# A nanobody against the tryptophan loop of an IS200-like transposase

A tryptophan in a loop of the target, a bacterial IS200-like transposase, is the landmark of this site, and the starting nanobody gathers framework and CDR side chains around it. All structures and binding changes described here are computational predictions, not experimental observations.

Target sequence: MRNTLNPLNIVWCSKYRHKVLDGPLADFLKELIETICNNYEYELLNIEIMPDYVHLFISVPPYIAPTDIVKTIKSITAIELFKNYSDLKINKFWGSDLWSKGYYIGTAGTVTADTIQRYMDEQKNNL

Starting nanobody: QVQLQESGGGLVEAGGSLRLSCLGSGLFTGIELGGWFRQAPGKEREFVASIKRWLTVDNYADSVKGRFTISRDNAKNTVYLQMSSLKPEDTAVYYCAGLQWDKGPVWGQGTQVTVSS

Predicted complex (target, then binder):
Amino acid sequence: MRNTLNPLNIVWCSKYRHKVLDGPLADFLKELIETICNNYEYELLNIEIMPDYVHLFISVPPYIAPTDIVKTIKSITAIELFKNYSDLKINKFWGSDLWSKGYYIGTAGTVTADTIQRYMDEQKNNL
Amino acid sequence: QVQLQESGGGLVEAGGSLRLSCLGSGLFTGIELGGWFRQAPGKEREFVASIKRWLTVDNYADSVKGRFTISRDNAKNTVYLQMSSLKPEDTAVYYCAGLQWDKGPVWGQGTQVTVSS
């Protein structure tokens, strides 16, 4: 009996919306997220990495709070990206955070471009 | 559009002190992270220090820790860099900078600091 596994759409963006998630860094980030999902038994259904944001479509165990999933992935990816791309931390983020503090989580089957744009606009207000 | 103007540079003897100021105009209060960089002749621009708008987190390059202090006065739209125990290696043009959402960094014009031995 399949129990309460609802797929989640998760979107989060780089701090200041820096367009840094491209090339080899984006490939590394994709592999890193795939590894995290395997280790935590999250089922990765789709992943899209754009220059300034990540969109995940995942299925997760019902006993894990969705916000904990997002915080886990953002925390590990920030640590590992800055470890492997240390010039990024200093030159683009000035010793600050890789990711904006906010994120979008939705349970709808798809996420529209308008929804992503509204999320991005709201991140300005988090100063 | 945010504009930044540095002041306070000059010639100082080794061991001396200087205080740099960075005055912002326009939408400076919308800049969450302010910072200082420096560039010596023939070298790449390097990070010196940064400070968040709310004064709760600051970061320093290892080469200046314990000698430089960054501070910020939001009421005056000003970021400061207090430099102490200056060394000839600190000689550079110092740039004030700010990070803003989606527009990339904004830079000042720079102020020369020369530390004589």

Numbering is sequential along each chain, with no antibody scheme applied. The landmark is target Trp94, initially surrounded by binder Leu33, Phe37, Phe47, Ala97, Leu99 and Pro105. A second target loop presents Tyr16 among the basic residues Lys15, Arg17 and Lys19. Each candidate makes one substitution in the reference, meaning the best design so far, and is judged against it.

## Around target Trp94 and Tyr16

The first candidate changes binder Ser50 to Leu in CDR2, where the serine hydrogen-bonds to the backbone of target Trp94. Incorporating leucine is predicted to reduce affinity sharply. No reliable pose emerges, but leucine cannot make that hydrogen bond and is probably too bulky so near the target backbone.

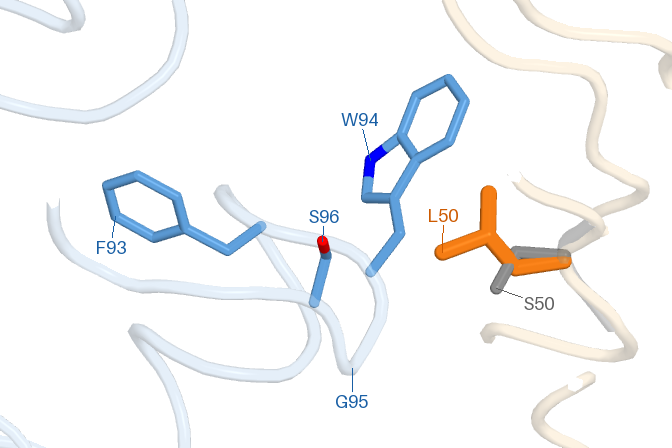
Binder Ser50 to Leu is laid onto the earlier pose, with the old side chain gray, the new one orange, and target Phe93, Trp94, Gly95 and Ser96 blue. Throughout, dashed lines are the polar contacts of just the one model drawn; a bond that most other predictions lack is treated as absent in the text.

Binder Trp101 to Ser replaces a CDR3 ring that lies against target Cys13, Tyr16, Arg17, Gln123 and Lys124. With serine, the modelled binder holds the target less firmly. Its placement is uncertain, though so small a residue is unlikely to span the loop and helix that the indole touches.

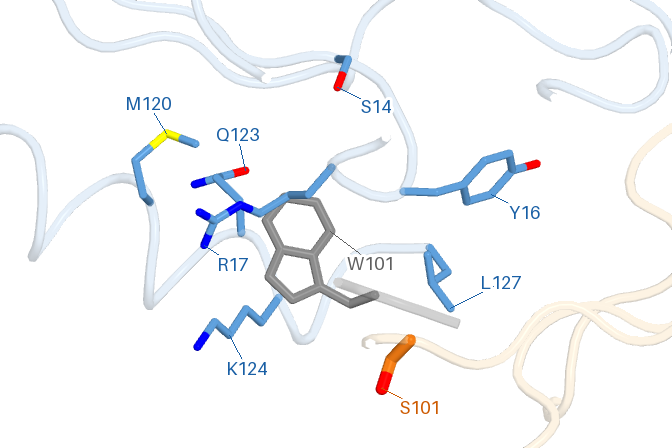
Binder Trp101 to Ser is shown with target Tyr16, Arg17, Gln123 and Lys124.

Binder Leu33 to Lys alters a CDR1 residue in contact with both target Tyr16 and Trp94. What happens to predicted binding is that it goes down. The new contacts cannot be assigned with confidence; a plausible cost is burying a charge between these rings, near an already basic loop.

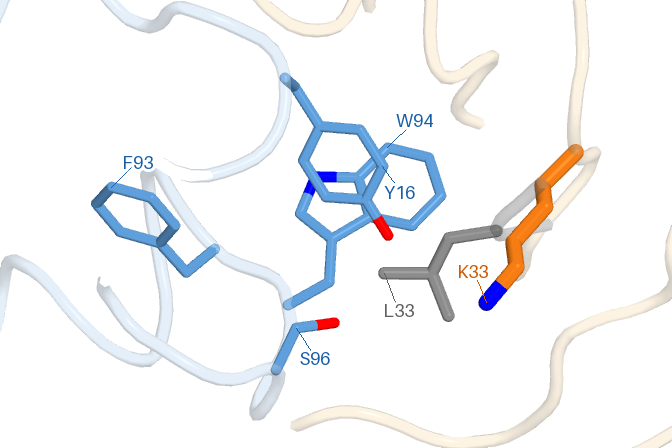
Binder Leu33 to Lys appears with target Tyr16, Phe93, Trp94 and Ser96.

Next door, binder Gly34 to Asp adds a side chain where glycine only grazes target Trp94. Compared with the reference, this substitution is predicted to reduce affinity. There is no dependable pose, but a carboxylate may be poorly solvated at the edge of the nonpolar cluster.

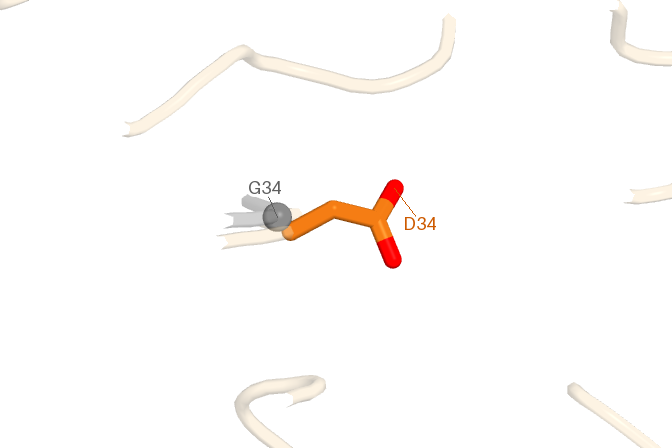
Binder Gly34 to Asp is shown with no target residue close enough to draw.

## The basic loop and the target's C-terminus

Binder Glu32 to Arg reverses a charge in CDR1. The glutamate forms a salt bridge with target Lys15, hydrogen-bonds to Tyr16, and rests against Tyr16 and Leu127. Incorporating arginine is expected to reduce affinity greatly. The complex is not confidently placed, and the likely problem is that attraction to target Lys15 becomes repulsion.

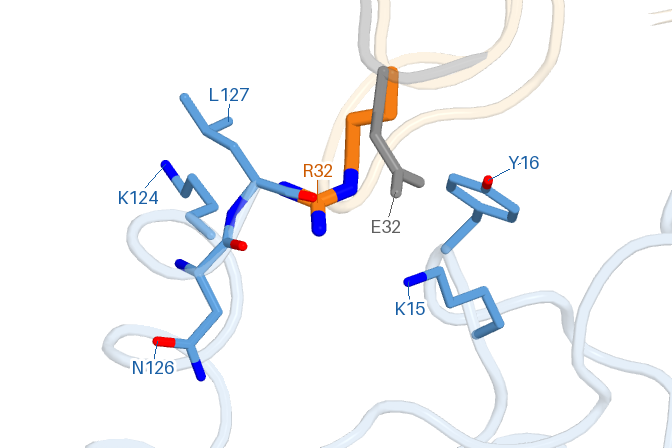
Binder Glu32 to Arg is overlaid on the earlier pose beside target Lys15, Tyr16 and Leu127.

Binder Arg53 to Glu reverses a charge in CDR2, where the arginine just brushes target Leu127. With glutamate, the binder is predicted to hold the target about as firmly, and the reference is unchanged. The new residue makes no persistent target contact, suggesting that neither side chain contributes much.

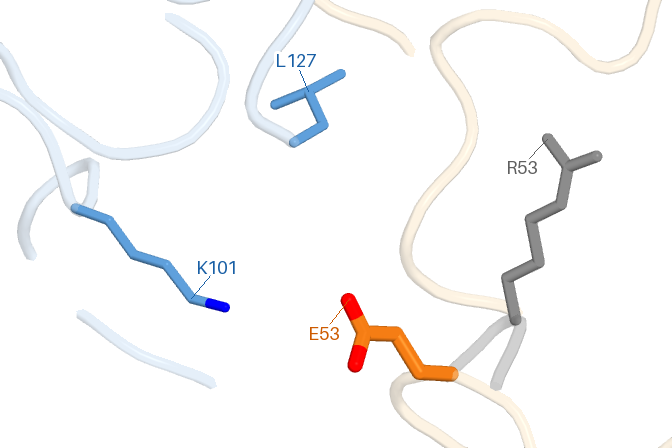
Binder Arg53 to Glu is shown with target Lys101 and Leu127.

Binder Trp101 to Gln puts a flexible amide in place of the ring that reaches from target Tyr16 and Arg17 to Gln123 and Lys124. Computed binding goes down. No trustworthy pose results, but since glutamine and serine both fall short, length and hydrogen bonding seem not to replace a broad aromatic face.

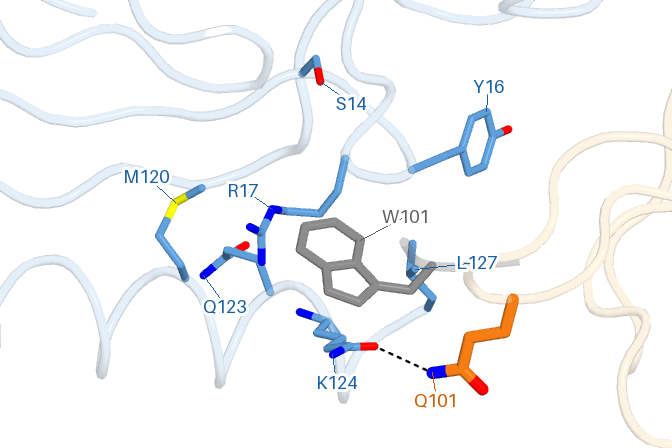
Binder Trp101 to Gln appears among target Tyr16, Arg17, Met120, Gln123 and Lys124.

Binder Glu32 to Ser shortens and neutralizes the partner of target Lys15 and Tyr16. Relative to the reference, it is predicted to reduce affinity by a large margin. The pose is unresolved, yet serine brings no positive charge, so losing the glutamate's own interactions appears costly even without repulsion.

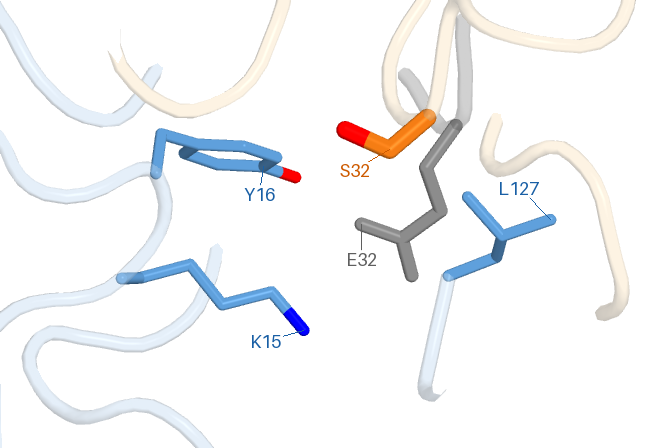
Binder Glu32 to Ser is laid onto the earlier pose near target Lys15, Tyr16 and Leu127.

## The Trp94 loop and the facing CDRs

Binder Ser50 to Asp exchanges the hydroxyl that bonds to the backbone of target Trp94 for a carboxylate. Incorporating it is predicted to weaken binding severely, and leaves no reliable pose. Since both a nonpolar and an acidic replacement fare badly, the position probably needs a small group able to donate a hydrogen bond.

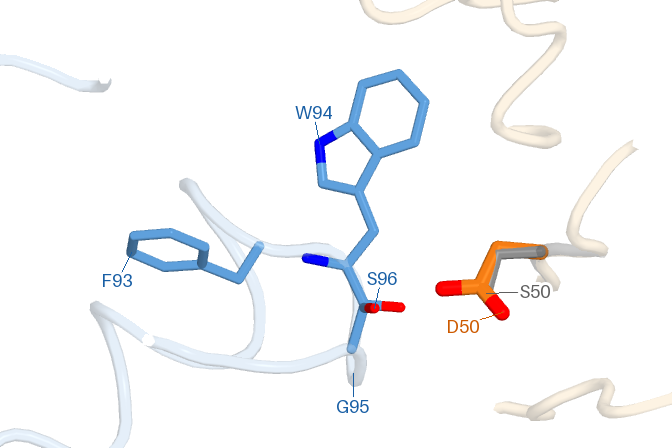
Binder Ser50 to Asp is superimposed on the earlier pose with target Phe93, Trp94, Gly95 and Ser96.

Binder Leu33 to Gln places a neutral amide where leucine touches target Tyr16 and Trp94. With glutamine, the modelled binder holds the target more firmly, and this candidate becomes the reference. Gln33 still lies against target Trp94 and adds hydrogen bonds to Tyr16 and the Phe93 backbone. Linking both loops without the charge that lysine brings is the likely benefit.

The surroundings shift too. Binder Ser50 now packs against target Trp94, while binder Asn59 and Pro105 lose their packing on target Gly95 and Trp94, respectively. Binder Lys52 trades its salt bridge with target Asp97 for a hydrogen bond to Ser96 and approaches the like charge of target Lys15.

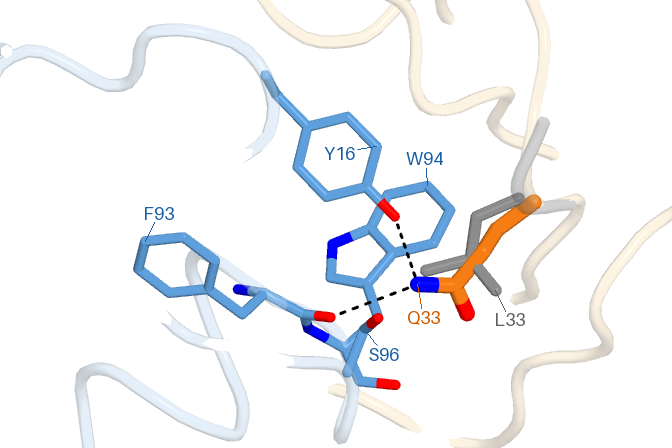
Binder Leu33 to Gln is shown with target Tyr16, Phe93, Trp94 and Ser96.

On that background, binder Gly34 to Leu enlarges the residue that skims target Trp94. What happens to predicted binding is that it goes up, so Leu34 is carried forward. Leucine still hardly touches the ring, and binder Lys52 loses its bond to target Ser96, so the contacts do not explain the gain. A nonpolar side chain may steady CDR1 in a way that aspartate, tried on the earlier background, does not.

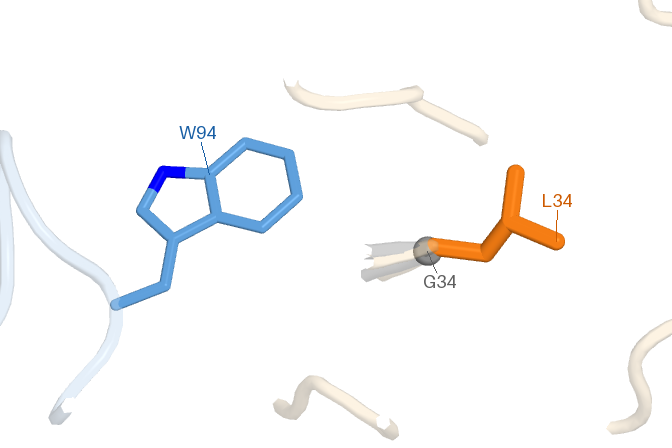
Binder Gly34 to Leu appears beside target Trp94.

Binder Trp54 to Arg changes a CDR2 residue with no lasting target contact. Compared with the reference, it is predicted to enhance affinity, and it joins Gln33 and Leu34 in the new reference. Arginine has no steady partner either, although binder Trp101 gains contact with target Met120. The effect seems indirect, and its cause is unclear.

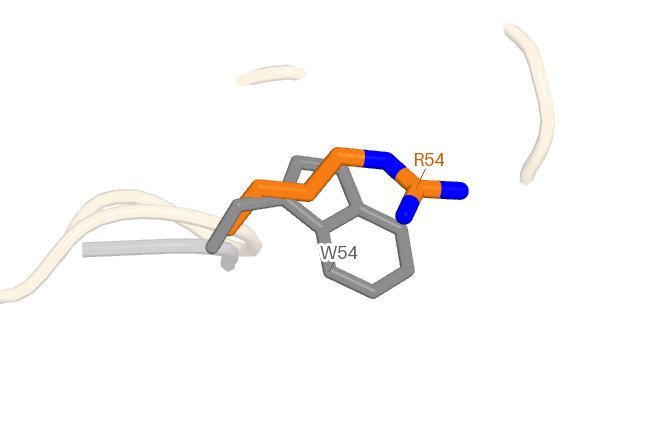
Binder Trp54 to Arg is shown without target residues, none being near enough to draw.

Binder Gly35 to Ile introduces a branched side chain at another glycine in marginal contact with target Trp94. Incorporating isoleucine is expected to reduce affinity steeply. No confident structure shows why, but this glycine may leave room that the target's ring or the binder's own fold requires.

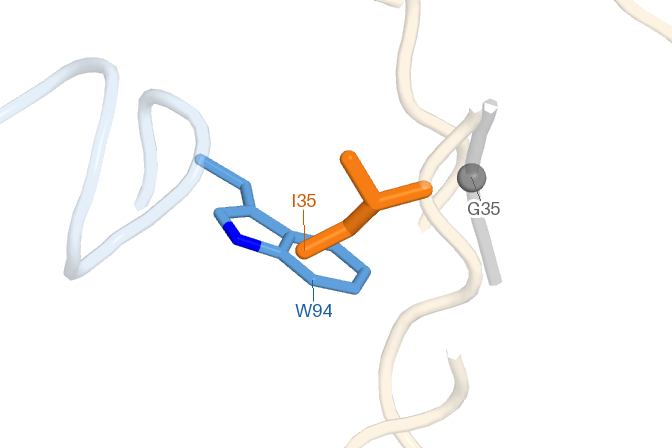
Binder Gly35 to Ile is laid onto the earlier pose next to target Trp94.

## The polar rim near target Lys15 and Gly95

Binder Lys52 to Asp reverses a positive charge that sits close to target Lys15. With aspartate, the binder is predicted to hold the target far less firmly. The new side chain finds no stable partner, binder Glu32 loses its salt bridge to target Lys15 and hydrogen bond to Tyr16, and binder Trp101 leaves target Met120. Binder Asp102 also nears the target's own Asp52. New packing of binder Gln33 on target Tyr16 and binder Asn59 on target Gly95 apparently cannot offset this disturbed polar network.

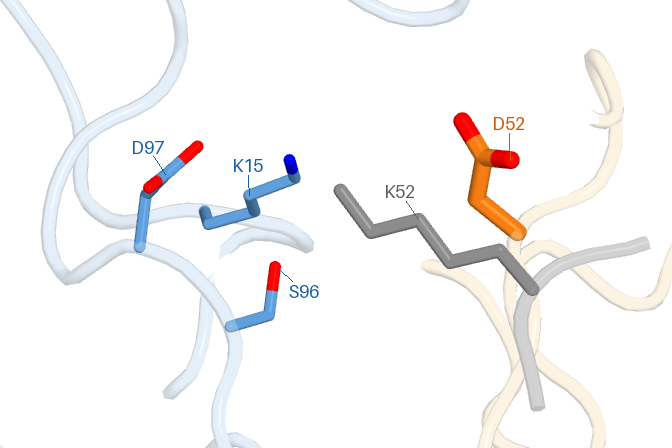
Binder Lys52 to Asp is shown with target Lys15, Ser96 and Asp97.

Binder Glu32 to Asn substitutes a shorter amide for the carboxylate that engages target Lys15 and Tyr16. Predicted binding goes down. Asparagine keeps only the packing against target Leu127, again pointing to the value of the glutamate's polar bonds. Binder Arg54 gains a hydrogen bond to the backbone of target Leu127, and binder Asn59 meets target Gly95, which may cushion the loss.

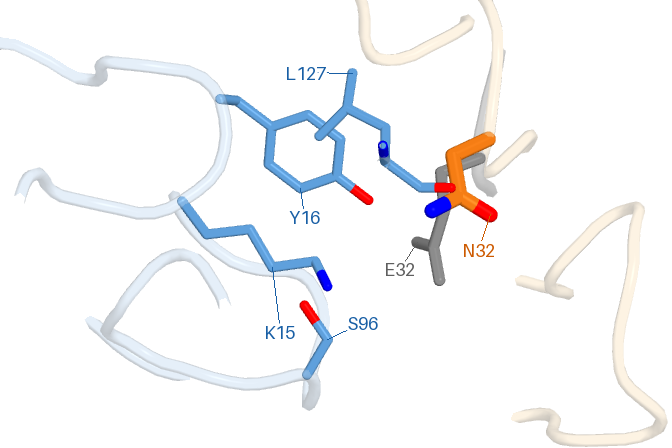
Binder Glu32 to Asn appears with target Lys15, Tyr16, Ser96 and Leu127.

Binder Asn59 to Lys replaces a CDR2 amide that, in the current reference, hydrogen-bonds to the backbone of target Trp94. Against that reference, the substitution is predicted to reduce affinity. Lysine instead leans on target Gly95, probably a poor exchange for a directed backbone bond.

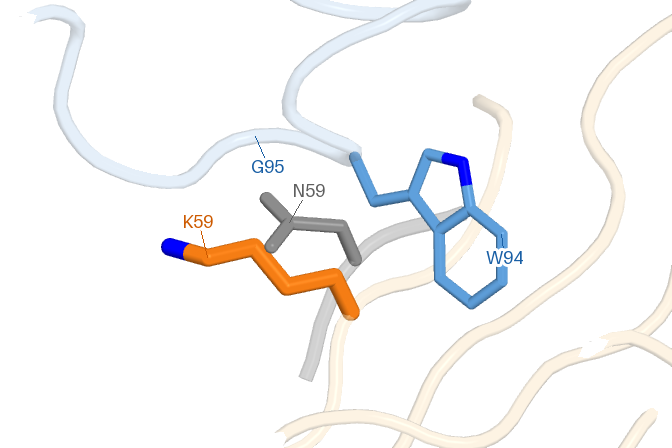
Binder Asn59 to Lys is shown beside target Trp94 and Gly95.

## Between target Tyr16 and Leu127

Binder Trp101 to Arg replaces the indole now touching target Tyr16, Arg17, Met120, Gln123, Lys124 and Leu127. Incorporating arginine is predicted to reduce affinity greatly. The pose is uncertain, but lost aromatic packing, as with serine and glutamine, may be compounded by repulsion from target Arg17 and Lys124.

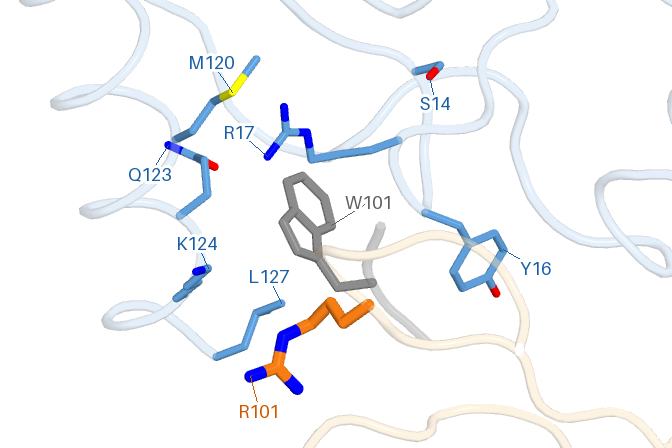
Binder Trp101 to Arg appears among target Tyr16, Arg17, Met120, Gln123, Lys124 and Leu127.

Binder Glu32 to Trp sets a large ring where glutamate bonds to target Lys15 and Tyr16 and touches Leu127. With tryptophan, the modelled binder holds the target much less firmly. The ring packs against target Tyr16 and Leu127 but makes neither polar bond. Binder Trp101 also loses target Met120, and binder Asp102 approaches target Asp52. Packing alone seems unable to stand in for the carboxylate.

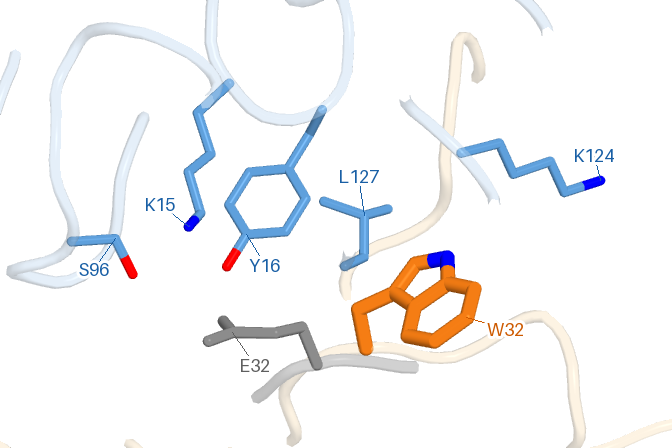
Binder Glu32 to Trp is shown with target Lys15, Tyr16, Lys124 and Leu127.

## The interface as a whole

The best design combines Leu33 to Gln, Gly34 to Leu and Trp54 to Arg. It is predicted to bind far better than the starting nanobody, with moderate confidence in the modelled interface.

Final nanobody: QVQLQESGGGLVEAGGSLRLSCLGSGLFTGIEQLGWFRQAPGKEREFVASIKRRLTVDNYADSVKGRFTISRDNAKNTVYLQMSSLKPEDTAVYYCAGLQWDKGPVWGQGTQVTVSS

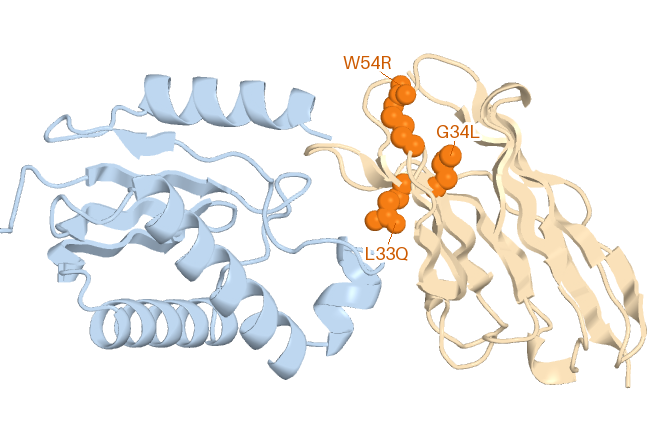
The final complex shows the target in pale blue and the binder in pale orange, with side chains that differ from the start as orange spheres.

The predictions favor a nonpolar cradle for target Trp94, supplied here by binder Phe37, Phe47, Ala97 and Leu99, none of which is varied. Around it they favor neutral hydrogen-bonding side chains: binder Ser50 and Asn59 for the Trp94 backbone, and binder Gln33 to link target Phe93 and Tyr16.

At the basic loop, the models favor acids. Binder Glu32 pairs with target Lys15 and outperforms every replacement tried, while the unvaried binder Asp102 pairs with target Arg17 and Lys19 and bonds backbone to backbone with Tyr16. Binder position 101 appears to need a broad aromatic ring between that loop and the C-terminal helix. Leucine at binder position 34 and arginine at 54 are favored despite little or no direct contact, and position 53 tolerates charge reversal.

The predictions argue against enlarging binder Gly35 or Ser50, placing positive charge at binder positions 32, 33, 59 or 101, and placing aspartate at 34, 50 or 52, even where a nearby target lysine seems to invite it.